# Mutations in a minibinder against Replication factor A protein 3

The target is Replication factor A protein 3 from the Closterium peracerosum-strigosum-littorale complex.

Target sequence: MDLSDPSPMVNGEQMRRFVGRKIRTVLRVVRVDPGVITAQTCDNATVTVRAVARSPWDDSQFVEVIGVPENDTTIREESSTAFGNNFDQGNYNQLCTLVHGEFHSLFLPS

Starting minibinder: SRDEKIEELIEEFLKAYAGKISKEEFLEMIAEITGLSIEEVKEAFKNYAKKKPHNLPEDWLKELQ

All structures and outcomes here are computed predictions, and none has been confirmed by experiment.

## Trial 1: K20P/M29N

Binder K20, in a loop, hydrogen-bonds to the backbone of target F83 and N86 and rests against F83, while M29, on helix 2, touches target R24. The pair is strongly disfavored by the calculation, so the starting design remains the template, the best design so far. No reliable pose emerges. Proline cannot donate lysine's hydrogen bonds and asparagine offers little nonpolar surface; either could be responsible.

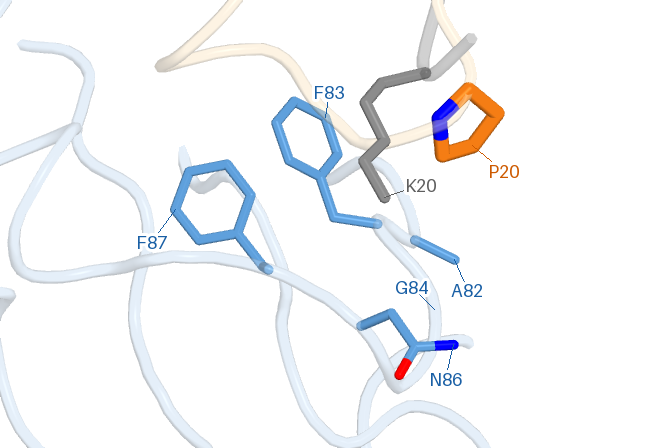
K20P, laid onto the template's pose, near target F83, N86 and F87, with the old side chain gray, the new one orange and target residues blue. Throughout, dashed lines are the polar contacts of just the one model drawn; some don't hold up in repeat predictions, and the text doesn't count them.

## Trial 2: A16Y

A16, on binder helix 1, lies against target F87. The calculation strongly disfavors tyrosine here, and the template stands. The variant has no dependable placement, probably because a ring cannot fit where a methyl group sat.

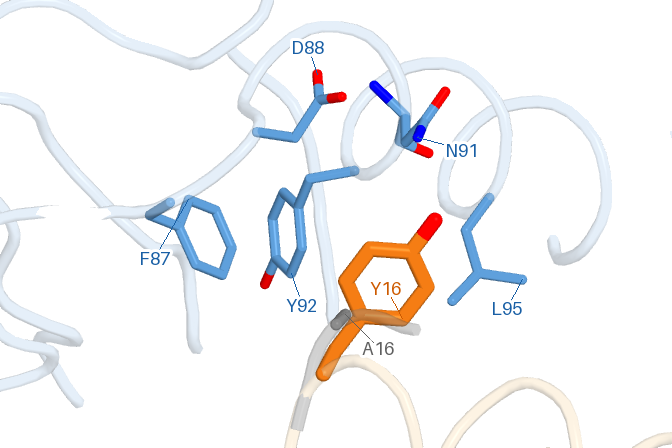
A16Y among target F87, N91, Y92 and L95.

## Trial 3: M29L/E32Q

Binder M29 touches target R24. Nearby on helix 2, E32 forms a salt bridge with that arginine, hydrogen-bonds to target S7 and rests on P6. Favored by the calculation, this variant becomes the template.

L29 still meets R24, whereas Q32 retains only P6. Binder Y17 and I33 pick up target M9 and P8, respectively, while helix 1 loses some contact with target F103 and F107. The salt bridge appears dispensable, though neither mutation can be credited alone.

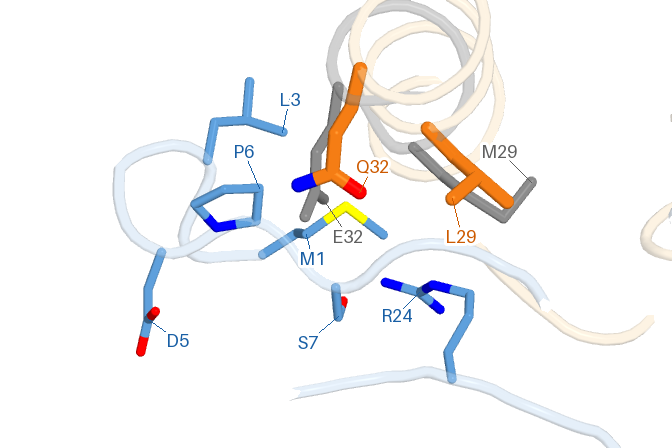
M29L/E32Q beside target P6, S7 and R24.

## Trial 4: E8K/Q32E

Binder E8, on helix 1, has no consistent partner, and Q32 touches target P6. The calculation is essentially indifferent to the pair, and the template is kept. K8 only grazes target E102, and E32 recovers the salt bridge to R24. The effects may be small or may cancel.

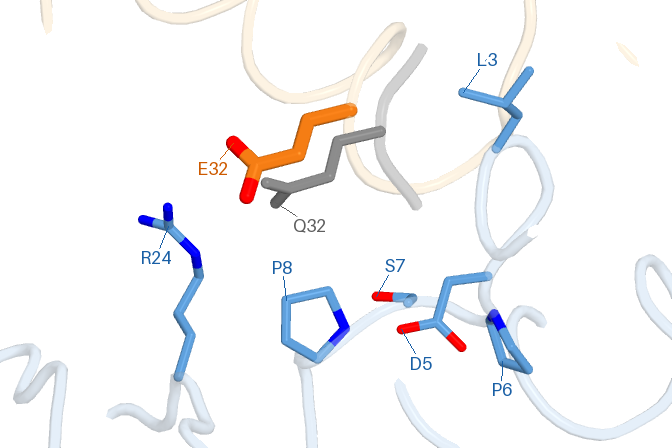
Q32E near target P6, S7 and R24.

## Trial 5: F13I/Q32E

F13, on binder helix 1, contacts target L95 and V99; Q32 lies on target P6. This combination is favored by the calculation and is carried forward.

I13 keeps L95, and E32 touches P6 and S7, bonding to the S7 backbone without the R24 salt bridge. Binder K5, E8 and A16 gain target F103, L98 and N91, respectively, although Y17 loses its hydrogen bond to target Y92. A smaller residue at 13 may let helix 1 settle closer, but its effect is not isolated.

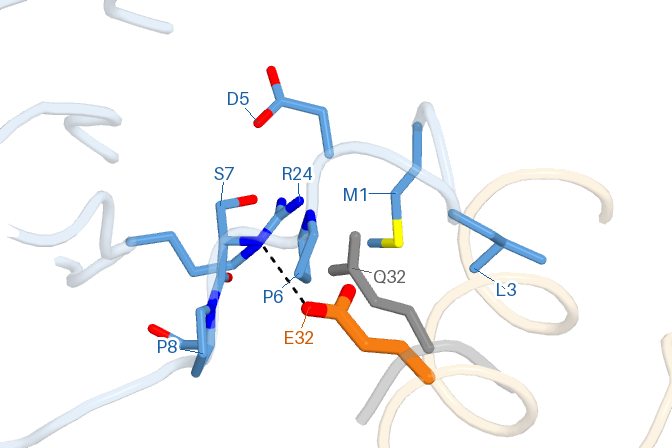
Q32E with target M1, P6, S7 and R24.

## Trial 6: I33M

I33, on binder helix 2, sits against target V99. Methionine is heavily disfavored by the calculation and is not retained. It keeps V99 and reaches target M9, but binder A16 loses target L95 and K20 loses target F87. The longer side chain may nudge the binder out of its seat.

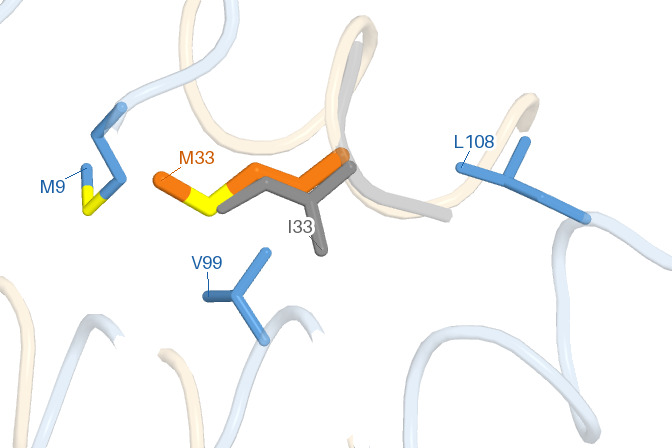
I33M near target M9 and V99.

## Trial 7: I13K

Binder I13 leans on target L95. The calculation strongly disfavors lysine, so isoleucine stays. No trustworthy pose is found, plausibly because a charge is costly to bury on this hydrophobic surface.

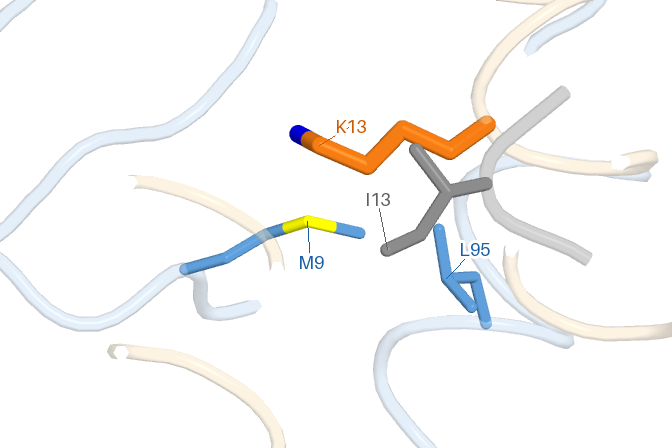
I13K beside target M9 and L95.

## Trial 8: E28D/L29Y

On binder helix 2, E28 touches target M1 and hydrogen-bonds to its backbone, while L29 contacts target M9. The pair is disfavored by the calculation, leaving the template in place. D28 still touches M1 but loses the bond, perhaps for lack of reach. Y29 trades M9 for packing and a hydrogen bond with target R24, which apparently does not offset the losses.

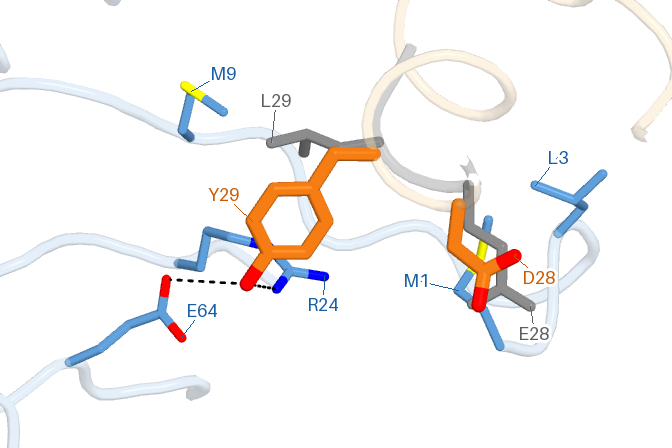
E28D/L29Y near target M1, M9 and R24.

## Trial 9: R2L/A16W

Binder R2, at the start of helix 1, rests on target F107, and A16 now meets target N91 and L95. The calculation disfavors this variant by a wide margin, and it is dropped. Its pose is unresolved. Crowding by tryptophan would agree with A16Y, though R2L may contribute.

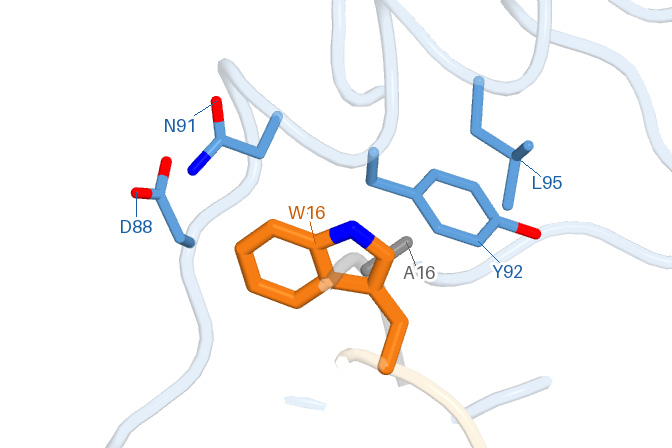
A16W among target N91, Y92 and L95.

## Trial 10: E8K

Binder E8 now lies against target L98. On its own, lysine is favored by the calculation and enters the template. K8 keeps L98, and binder T34 gains target F103.

Lysine's longer hydrocarbon stem may suit the leucine, and its charge may suit nearby target E102, though no salt bridge appears. The same mutation brought no net gain in trial 4, so context seems to matter.

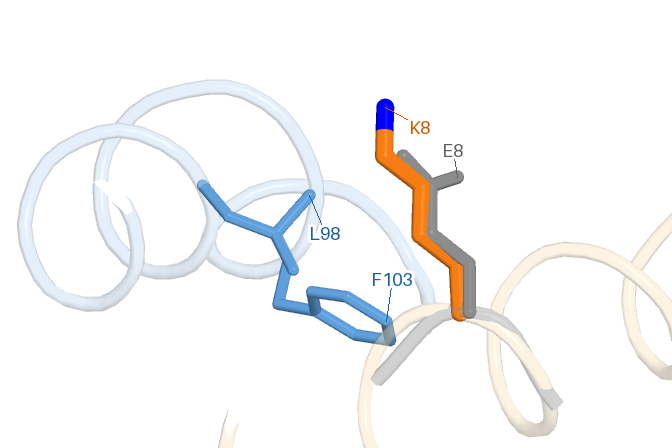
E8K near target L98 and F103.

## Trial 11: R2K/I33V

Binder R2 touches target F107, and I33 contacts target V99 and F103. These conservative mutations are together disfavored by the calculation, and neither is kept. V33 retains both partners, but K2 finds no stable one. Binder A16 also loses target N91 and L95, and K20 loses target F87. Arginine's flat guanidinium may suit F107 better, or valine may underfill its site.

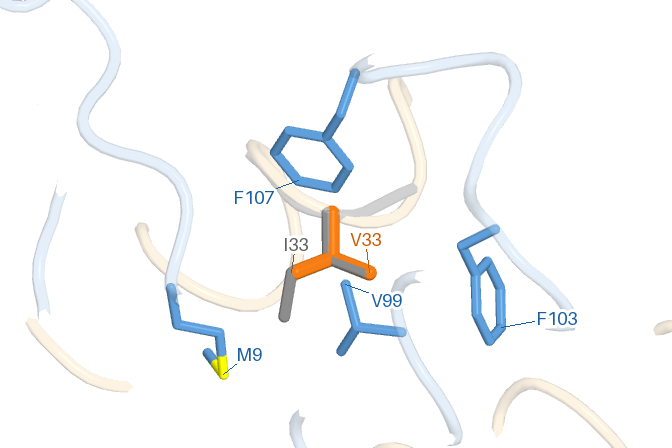
I33V near target V99, F103 and F107.

## Trial 12: I13L/A16L

Binder I13 contacts target L95, and A16 nestles against target N91, Y92 and L95. The calculation strongly disfavors the two leucines, so the template holds.

Both keep their partners, and L16 adds target F87, but the pose shifts. Binder K8 and E12 leave target L98, and Y17 leaves L95. Extra bulk at 16 probably displaces the helix, although I13L may share the cost.

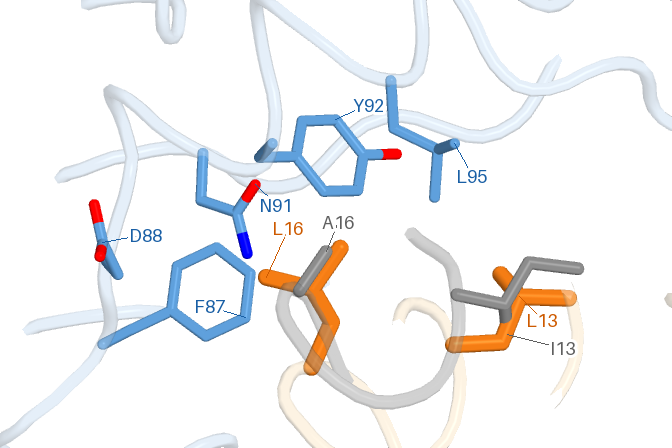
I13L/A16L with target F87, N91, Y92 and L95.

## Trial 13: I13L/Y17F

Binder I13 touches target L95. A helical turn away, Y17 hydrogen-bonds to target E64 and packs against F83, Y92 and L95. This pair is strongly disfavored by the calculation and is set aside.

L13 keeps L95. F17, lacking the hydroxyl, loses E64 and exchanges L95 for target M9, while binder A16 trades its partners for target F87. The hydrogen bond may hold the helix in register, but I13L, shared with the previous trial, could also be at fault.

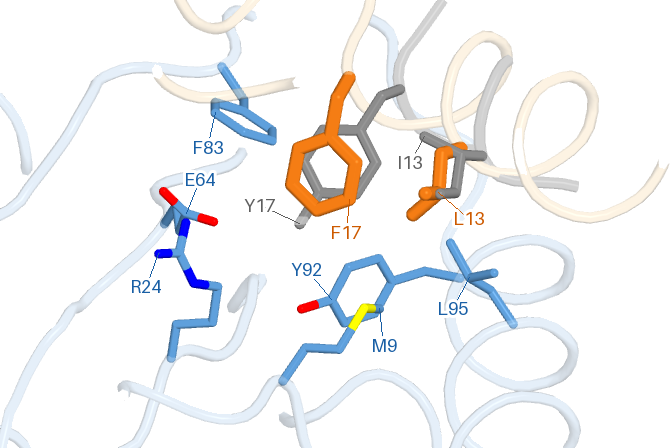
I13L/Y17F near target E64, F83, Y92 and L95.

## Trial 14: L9I/A31V

L9, on binder helix 1, contacts target F103; A31, on helix 2, touches target L3. The calculation disfavors the pair, and the template is unchanged. Both contacts survive and I9 adds target L98. Binder I6 gains target F107, while T34 loses F103. These contacts do not clearly explain the outcome, though β-branched residues generally suit helices less well.

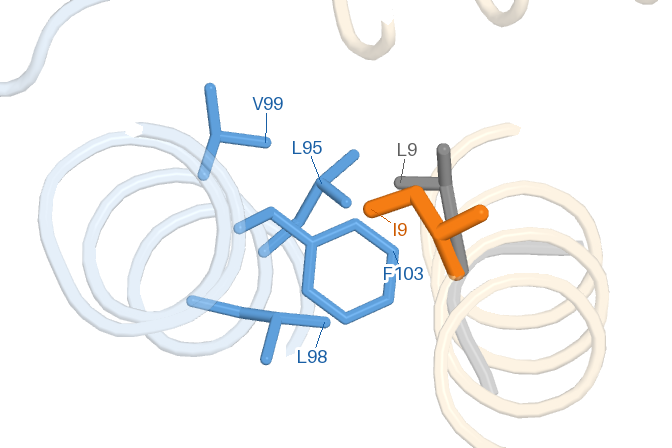
L9I beside target L98, V99 and F103.

## Trial 15: L9E

Binder L9 rests on target F103. Glutamate is sharply disfavored by the calculation, so leucine remains. E9 holds no lasting contact, binder A16 loses target N91 and L95, and Y17 also leaves L95. A carboxylate probably cannot replace leucine on this nonpolar patch, and the disturbance seems to travel along the helix.

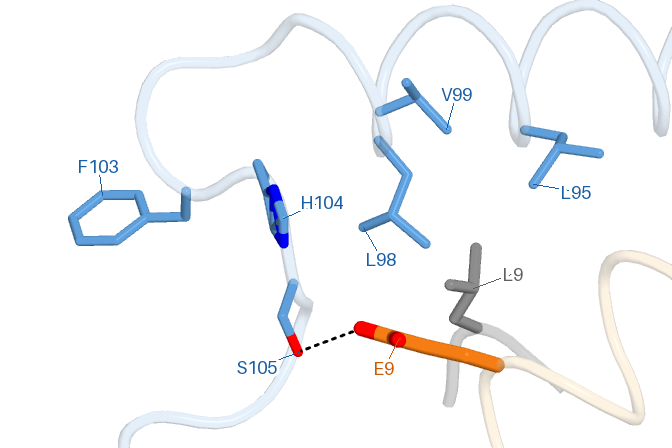
L9E near target L98, V99 and F103.

## Trial 16: R2W/Y17K

Binder R2 lies on target F107, while Y17 bonds to target E64 and contacts F83, Y92 and L95. The calculation strongly disfavors the variant, and the template is retained. No credible pose results. Lysine could in principle pair with E64 but would probably fill the ring's space poorly; the part played by W2 is unknown.

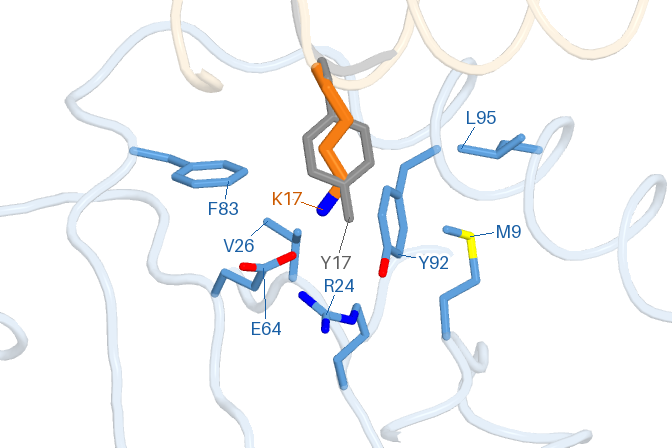
Y17K, laid onto the template's pose, near target E64, F83, Y92 and L95.

## What the predictions favor

The best design comes from trial 10 and carries E8K/F13I/M29L, with E32 restored. The calculation strongly favors it over the start and places it on the target with confidence.

Final minibinder: SRDEKIEKLIEEILKAYAGKISKEEFLELIAEITGLSIEEVKEAFKNYAKKKPHNLPEDWLKELQ

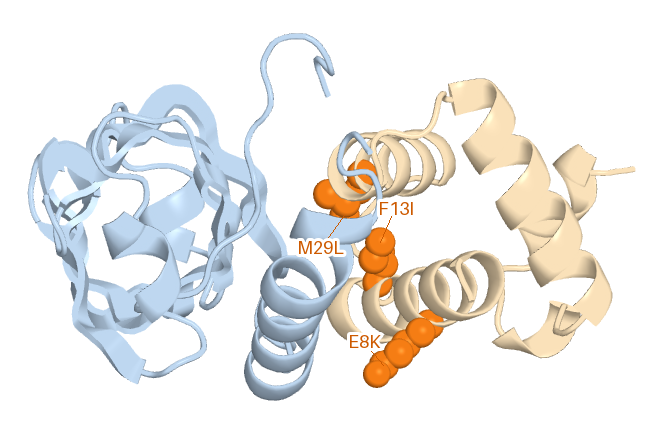
The final complex, with the target pale blue, the binder pale orange and side chains that differ from the start as orange spheres.

Along binder helix 1, the predictions favor leucine at 9 against target F103, isoleucine at 13 against target L95, and lysine at 8 over target L98. They favor a small alanine at 16, against target N91, Y92 and L95, and a tyrosine at 17 that packs on target F83, Y92 and L95 while bonding to E64. Binder R2 on target F107, and K20 bonding to the backbone of target F83 and N86, flank this stretch, though both were changed only in pairs.

On helix 2, the predictions favor isoleucine at 33, against target V99 and F103, with binder T34 covering target F103 and F107. More tentatively, they support leucine at 29 on target M1 and M9, and glutamates at 28 and 32 that reach the backbone of target M1 and S7. A salt bridge to target R24 appears optional.

The predictions argue against glutamate at binder position 9, lysine at 13, bulk at 16, methionine at 33 and, less certainly, any loss of the tyrosine at 17. An added contact is no help in these models when the rest of the interface slips to accommodate it.